# Designing a helical minibinder for retinoid-binding protein 7

The site on retinoid-binding protein 7 posed a problem of mixed chemistry. A helix and nearby loops displayed hydrophobic side chains among charged and hydroxyl-bearing ones, so a binder had to cover a greasy surface while accommodating the polar groups around it. All structures and binding verdicts here came from computed predictions, not measurements.

Target sequence: MPADLSGTWNLLSSDNFEGYMLALGIDFATRKIAKLLKPQKVIEQNGDSFTIQTCSSLRNYLVKFKVGEEFEEDNKGLDNRKCTSLVTWENDKLTCVQRGEKKNRGWSHWIEGDQLHLEMFCEGQVCKQTFQRA

Starting binder, 90 residues: PSEEYYERAEELDKPSFEHFEEDAAEDLKSLLKSFKKFIKALSSGDASKEDYDAFADKIASLYEKYEDNEDVQAFILKAFELFEEVLEDN

The predicted pose of the binder on its target:
């Protein structure tokens, strides 16, 4: 059975979030505030179906998908781009490819020990974050 | 569009700051004053990138200064959201 990512997860560390936001074209003011936020992720996993919420004082972002099925993703509140996205399991990593205007865009979530790991990538930038259970 | 956002900034300034400590109230009033100045500069075509960056820096600085005060941070984020709307429309 694939890893169970379900839970409520609080941000522990973030590396190169600035570079990722720059690649997405996020404006200076938003980047200044976004770096100070401590988002919480709520992941609900039911078989192949996922709901991932990223909640902060400024914005809440929600994505719902079924592994293996393409879906239209609206990144309203982030860079406001629409993507045709596909999530698959790559080993024990839940990996999304977000096809659209920006190249090499996507993310991976996985568990190592008691931590949830997230990599977000866009063009040449990779942001690495770690989370702990609430 | 610019007149609407100036009026919305005025509405943020109207609530009493009595429930904030004096230092916080002073900082928040200063923040709104700076925001109204920026909106006026934008309306007159005099706003520069430096004006935008300075206001963004002020928001971030106050947000960080009051990291342990949720009510102050909520106010700052309301002002920031209005600022974002102004930028999207212009």
């Amino acid at each position: 059975m694939p890893a169970d990512l379900s839970g409520t997860w609080n941000l522990l560390s973030s590396d190169n979030f600035e570079g990722y936001m720059l690649a997405l074209g996020i404006d200076f003011a938003t980047r200044k505030i976004a770096k100070l936020l401590k988002p919480q992720k709520v992941i609900e996993q039911n078989g192949d179906s996922f709901t991932i919420q990223t909640c902060s004082s400024l914005r809440n972002y929600l994505v719902k998908f079924k592994v293996g099925e393409e879906f239209e993703e609206d990144n309203k509140g982030l860079d406001n781009r629409k993507c045709t996205s596909l999530v698959t399991w790559e080993n024990d990593k839940l990996t999304c490819v977000q096809r659209g205007e920006k190249k090499n865009r996507g993310w991976s979530h996985w568990i190592e020990g008691d931590q949830l790991h997230l990599e977000m990538f866009c063009e040449g930038q990779v942001c690495k974050q770690t989370f702990q259970r609430a | 569009p610019s007149e609407e956002y100036y009026e919305r900034a005025e509405e943020l300034d109207k609530p009493s700051f009595e429930h904030f400590e004096e230092d916080a109230a002073e900082d928040l009033k200063s923040l709104l004053k700076s925001f109204k100045k920026f909106i006026k500069a934008l309306s007159s075509g005099d706003a520069s990138k430096e004006d935008y960056d300075a206001f963004a820096d002020k928001i971030a600085s106050l947000y960080e200064k009051y990291e342990d005060n949720e009510d102050v941070q909520a106010f700052i984020l309301k002002a920031f959201e209005l600022f974002e709307e102004v930028l999207e429309d212009n």

The binder met the target through helices 3 and 4. Each mutant was built on the current lead and compared with it, and all substitutions refer to the binder.

## 1. D57Q

The D57Q mutant was assessed, and the predicted verdict was strongly detrimental. D57, on helix 3, had rested against target F28 and formed a salt bridge with target K32. Glutamine is longer and uncharged, but the mutant could not be placed reliably on the target, so which difference mattered remained unclear.

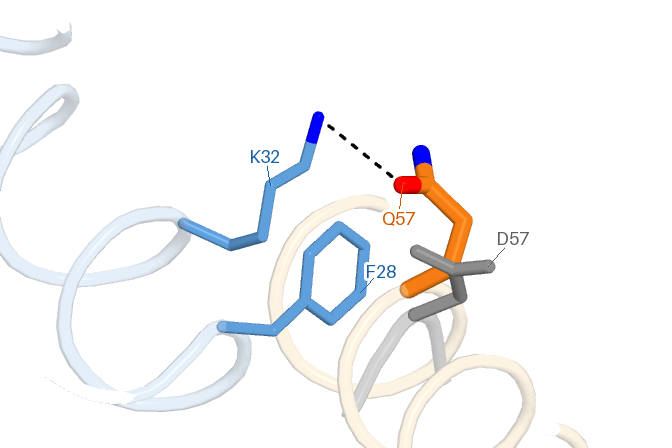
D57Q beside target F28 and K32, with the old side chain in gray, the new one in orange and target residues in blue. These views use one predicted model apiece and draw its polar contacts as dashes; the description keeps to bonds found in a majority of the models.

## 2. E84R

With E84R in the binder, the complex was predicted to be about as stable as before. E84, on helix 4, had paired with target R59. Arginine instead formed a salt bridge with target D27 and a hydrogen bond to target T30, while binder E81 took over R59. The exchange apparently came out even, and the starting design remained the current lead.

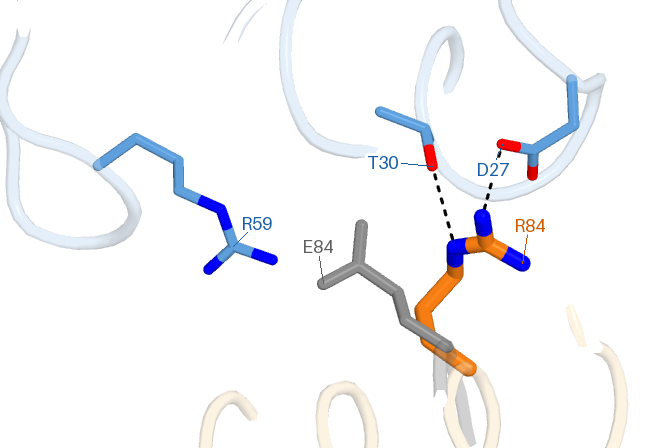
E84R with target D27, T30 and R59.

## 3. Y5H and E84K

The predicted binding outlook for Y5H with E84K was positive, and this mutant became the current lead. Position 5, on helix 1, had no lasting target contact in either form. K84 lay against target D27, formed a salt bridge with it and hydrogen-bonded to target T30, while binder E81 again picked up target R59. Lysine may have fitted this polar corner better than arginine, although a contribution from Y5H could not be excluded.

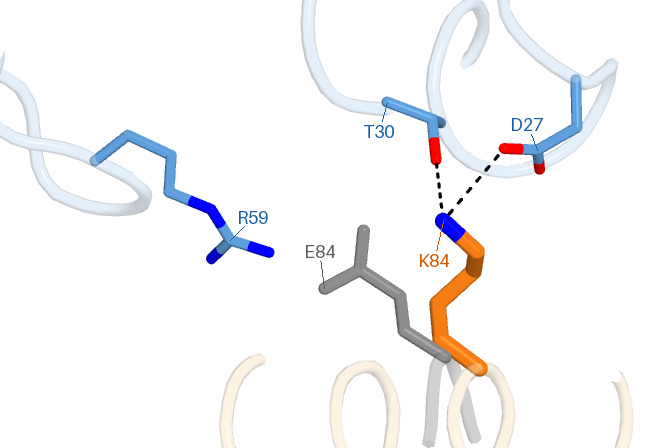
E84K with target D27, T30 and R59.

## 4. D53E

The computed verdict on D53E was beneficial, and the substitution was carried forward. Both acids sat against target F28 from helix 3. Glutamate's extra methylene may have covered the aromatic ring better while holding the charge farther out, but the contacts themselves did not explain the gain.

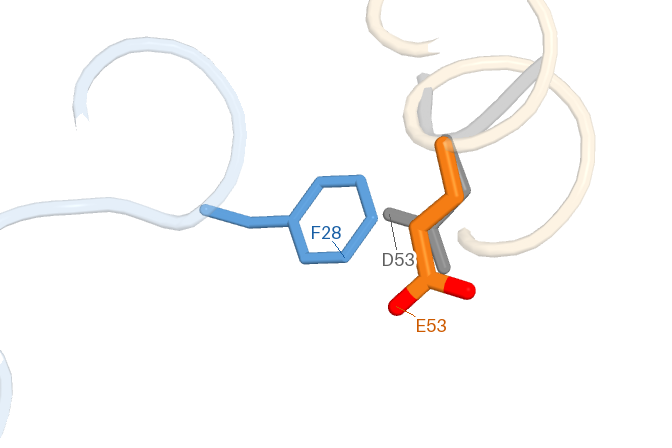
D53E beside target F28.

## 5. P15E and A56V

Once the binder acquired P15E and A56V, the complex was expected to be about as stable as before. Loop position 15 made no steady target contact before or after. On helix 3, valine kept alanine's contacts with target F28 and A29 and also reached K32. However, binder Y52 lost its hydrogen bond to the F28 backbone, and binder D57 and Y63 lost contact with target F28 and I33, respectively. Gains and losses may have cancelled, and neither substitution was kept.

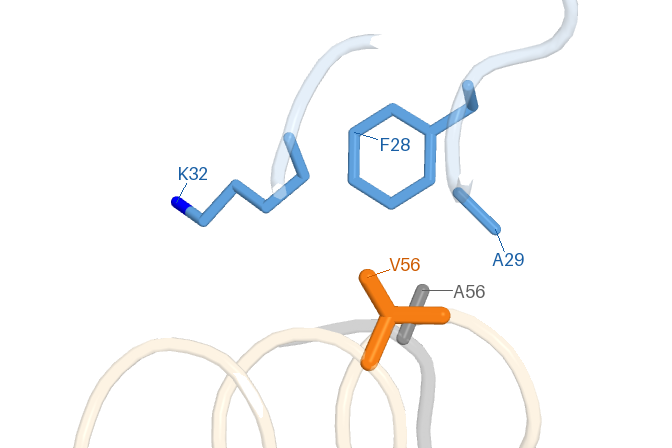
A56V with target F28, A29 and K32.

## 6. E64M

For E64M, the modelled binding outlook was strongly negative. Methionine leaned on target L36 from helix 3, as glutamate had, but binder Y63 lost contact with target I33. A hydrophobic side chain might seem a natural partner for leucine, yet the result suggested that this position preferred a polar tip. E64 stayed.

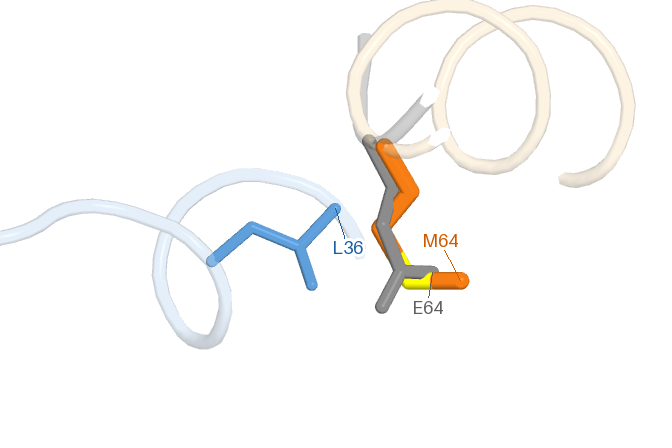
E64M beside target L36.

## 7. L77I

The L77I mutant was evaluated, and the predicted effect was inconsequential. Leucine, on helix 4, had touched target S57, and the β-branched isoleucine reached both S57 and L58. Binder Y52 meanwhile lost its hydrogen bond to the backbone of target F28, possibly offsetting the added packing. The current lead was unchanged.

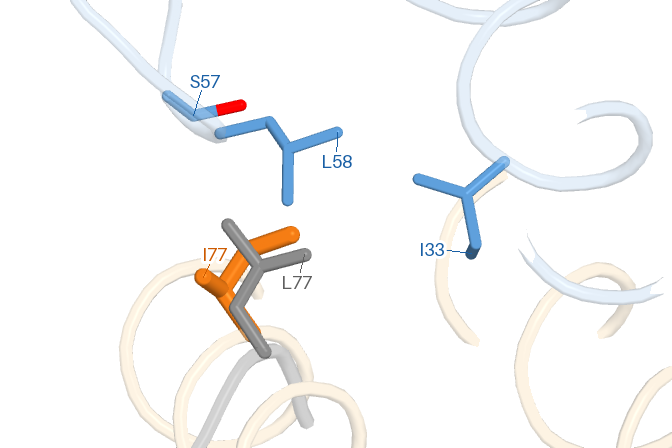
L77I with target I33, S57 and L58.

## 8. K36R, E64Q and A74K

Given K36R, E64Q and A74K, the complex was predicted to remain about as stable, and none was adopted. Binder positions 36 (helix 2) and 74 (helix 4) never steadily engaged the target. Q64 preserved the contact with target L36. Set beside the methionine result, this hinted that polarity mattered more than negative charge at position 64.

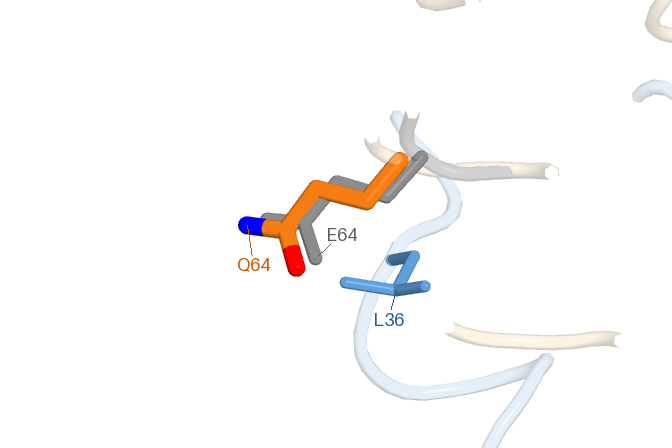
E64Q beside target L36.

## 9. L77Y, F80A and E81F

The computed binding outlook for L77Y, F80A and E81F together was strongly negative, and the mutant was dropped. On helix 4, L77 had touched target S57, F80 had nestled among target A29, T30, I33 and L58, and E81 had paired with target R59. No dependable bound arrangement emerged for the mutant. Removing the F80 ring plausibly hollowed out the hydrophobic centre, but added bulk at 77 or lost charge at 81 could also have been responsible.

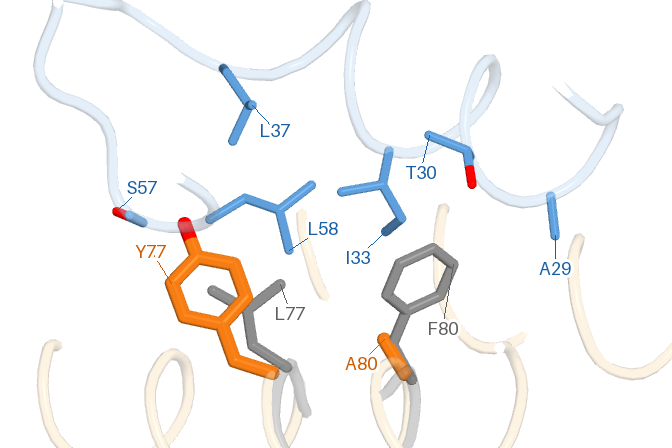
F80A and L77Y, laid onto the earlier design's pose, with target A29, T30, I33, L37, S57 and L58.

## 10. E50Q, L77I and A79I

The predicted verdict on E50Q, L77I and A79I was beneficial, and all three entered the current lead. Position 77 shifted from target S57 to L58, a more natural partner for an aliphatic side chain. Positions 50 (helix 3) and 79 (helix 4) had no persistent target contact in either form. Since L77I alone had been neutral, the gain probably needed at least one of the other two, perhaps through altered charge or helix packing.

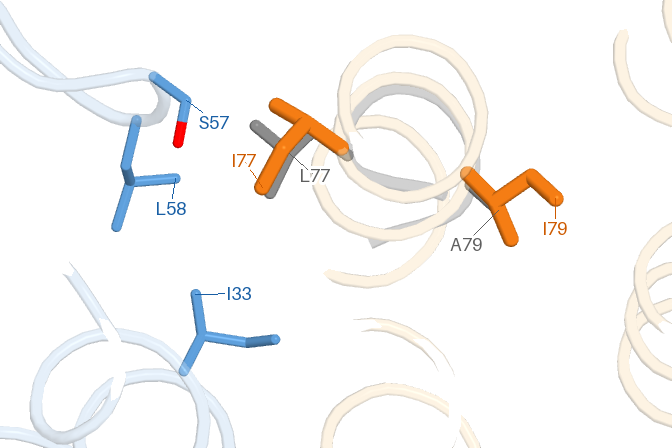
L77I and A79I with target I33, S57 and L58.

## 11. Y52M and Y63F

With Y52M and Y63F on helix 3, the complex was expected to be less stable. Y52 had covered target F28 and A29 and hydrogen-bonded to the A29 backbone, whereas methionine only grazed F28. F63 still lay against target I33, L36 and L37 and touched S57, but lacked the hydroxyl that had bonded to that serine.

Binder A56 traded target A29 for K32, and binder D57 left F28. New polar links, from binder E67 to target K38 and binder Q73 to target S57, apparently did not compensate. Both tyrosines were retained.

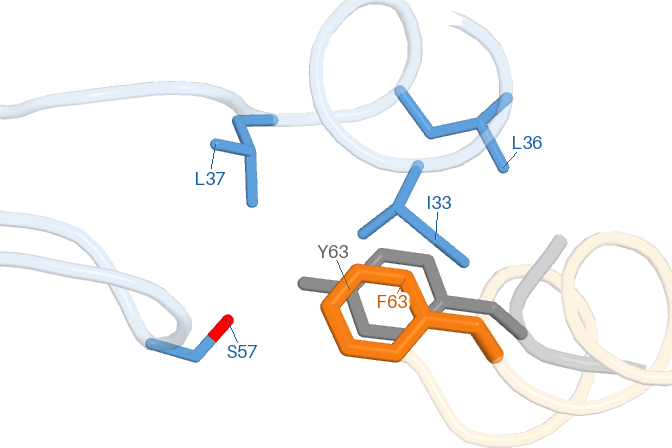
Y63F with target I33, L36, L37 and S57.

## 12. A60Q and K84L

For A60Q with K84L, the predicted binding outlook was strongly negative, and the pair was discarded. A60, on helix 3, had sat against target K32, and K84 had engaged target D27 and T30. The mutant's position on the target was uncertain. Glutamine may have crowded a close approach, and leucine could supply neither of lysine's polar interactions, but the two effects were not separated.

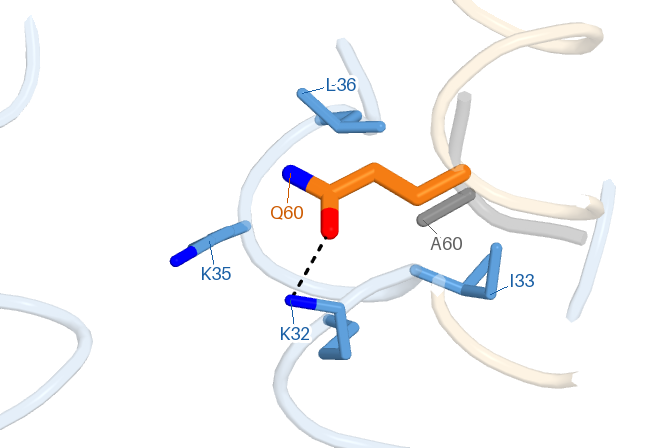
A60Q with target K32, I33, K35 and L36.

## 13. E64M, A74K and F83Y

The mutant carrying E64M, A74K and F83Y received a strongly detrimental predicted verdict and was set aside. M64 still touched target L36, Y83 on helix 4 kept phenylalanine's contact with target A29, and position 74 remained without a steady partner. Binder Y52, however, lost its packing on target F28 and A29 and its backbone hydrogen bond. E64M had been very damaging alone, so F83Y was not necessarily at fault.

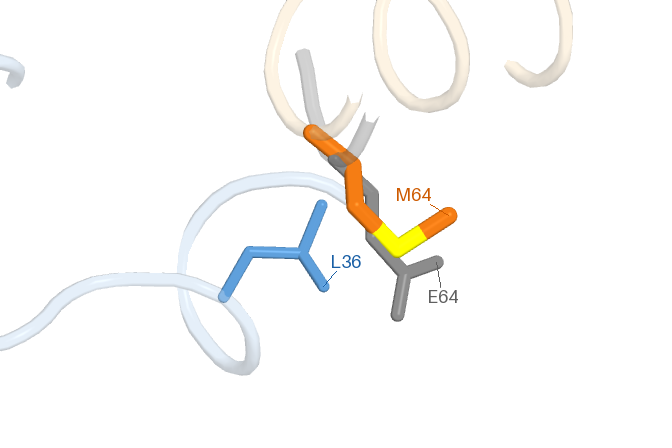
E64M next to target L36.

## 14. E53P, F80Y and F83L

After the binder acquired E53P, F80Y and F83L, the modelled complex was far less stable. P53 stayed on target F28, though proline tends to distort helices. Y80 kept the ring's contacts and hydrogen-bonded to target T30, while binder K84 lost its own bond to T30, suggesting competition. The smaller L83 scarcely reached target A29, and binder D57 slipped off F28. Any of the three could have contributed, and none was kept.

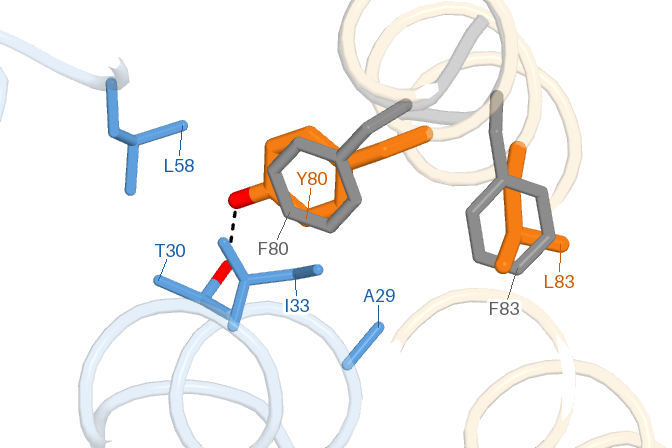
F80Y and F83L with target A29, T30, I33 and L58.

## 15. Y52M

The computed binding outlook for Y52M alone was negative, so Y52 stayed. Methionine again merely brushed target F28, giving up the packing and backbone hydrogen bond at target A29. Binder D57 lost F28, while binder A56 and D57 gained packing on target K32 and binder E67 paired with target K38. Replacing this tyrosine was therefore enough to weaken predicted binding, probably because methionine offered neither a flat ring nor a hydroxyl.

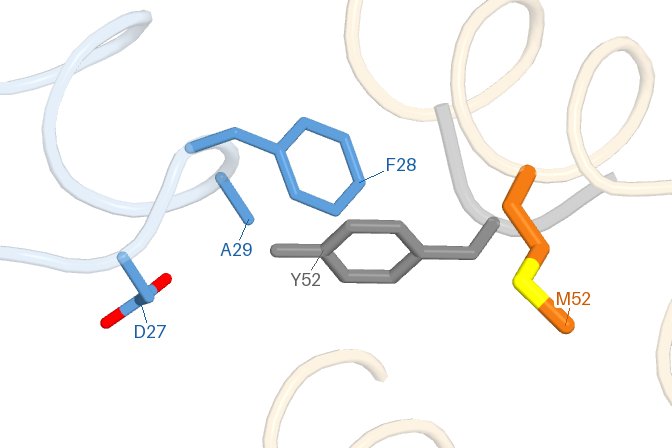
Y52M with target D27, F28 and A29.

## 16. E53M and D57I

E53M with D57I was assessed, and the predicted verdict was inconsequential. Both hydrophobic replacements lay against target F28, as the acids had, but the salt bridge from position 57 to target K32 disappeared. Better nonpolar coverage of the ring may have paid for that loss, which suggested that the missing bridge was not the whole story behind D57Q. The current lead stood.

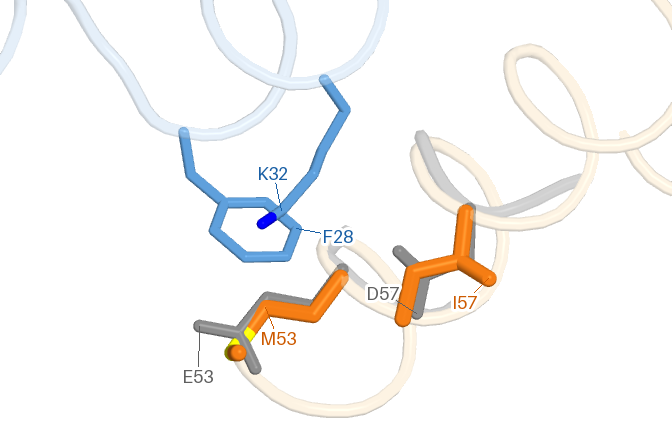
D57I and E53M with target F28 and K32.

## The final design and what the target favored

The best design was mutant 10, which carried Y5H, E50Q, D53E, L77I, A79I and E84K. Its interface was modelled with confidence, and it was predicted to bind far better than the starting design.

Final sequence: PSEEHYERAEELDKPSFEHFEEDAAEDLKSLLKSFKKFIKALSSGDASKQDYEAFADKIASLYEKYEDNEDVQAFIIKIFELFKEVLEDN

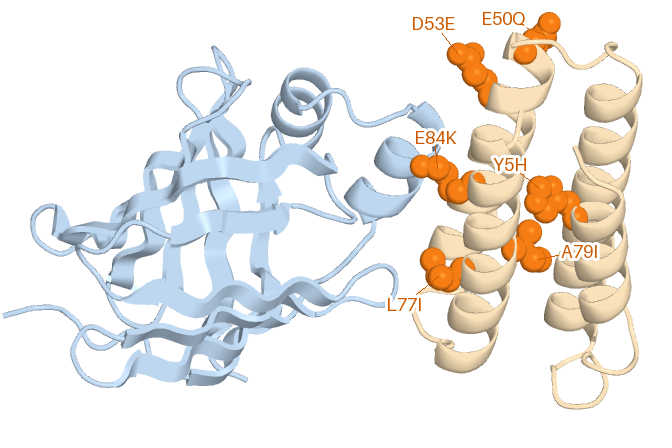
The final complex, with the target in pale blue, the binder in pale orange and side chains that differ from the start as orange spheres.

The predictions favored an aromatic core on the binder: F80 among target A29, T30, I33 and L58, Y52 on target F28 and A29 with a backbone hydrogen bond, and Y63 across target I33, L36 and L37 with a bond to S57. Of these, only Y52 was tested alone. Binder I59, I77 and F83 extended the hydrophobic face, with small alanines at 56 and 60.

Around that core, the favored design matched charges, pairing binder K84 with target D27, E81 with target R59 and D57 with target K32, although the last pair was dispensable when positions 53 and 57 were both hydrophobic. Glutamate was preferred to aspartate at binder position 53, and a polar side chain appeared to suit 64.

The predictions argued against Y52M, D57Q and E64M individually. They also disfavored combinations that removed or hydroxylated the F80 ring, put proline in helix 3, or enlarged A60 while stripping the charge from K84.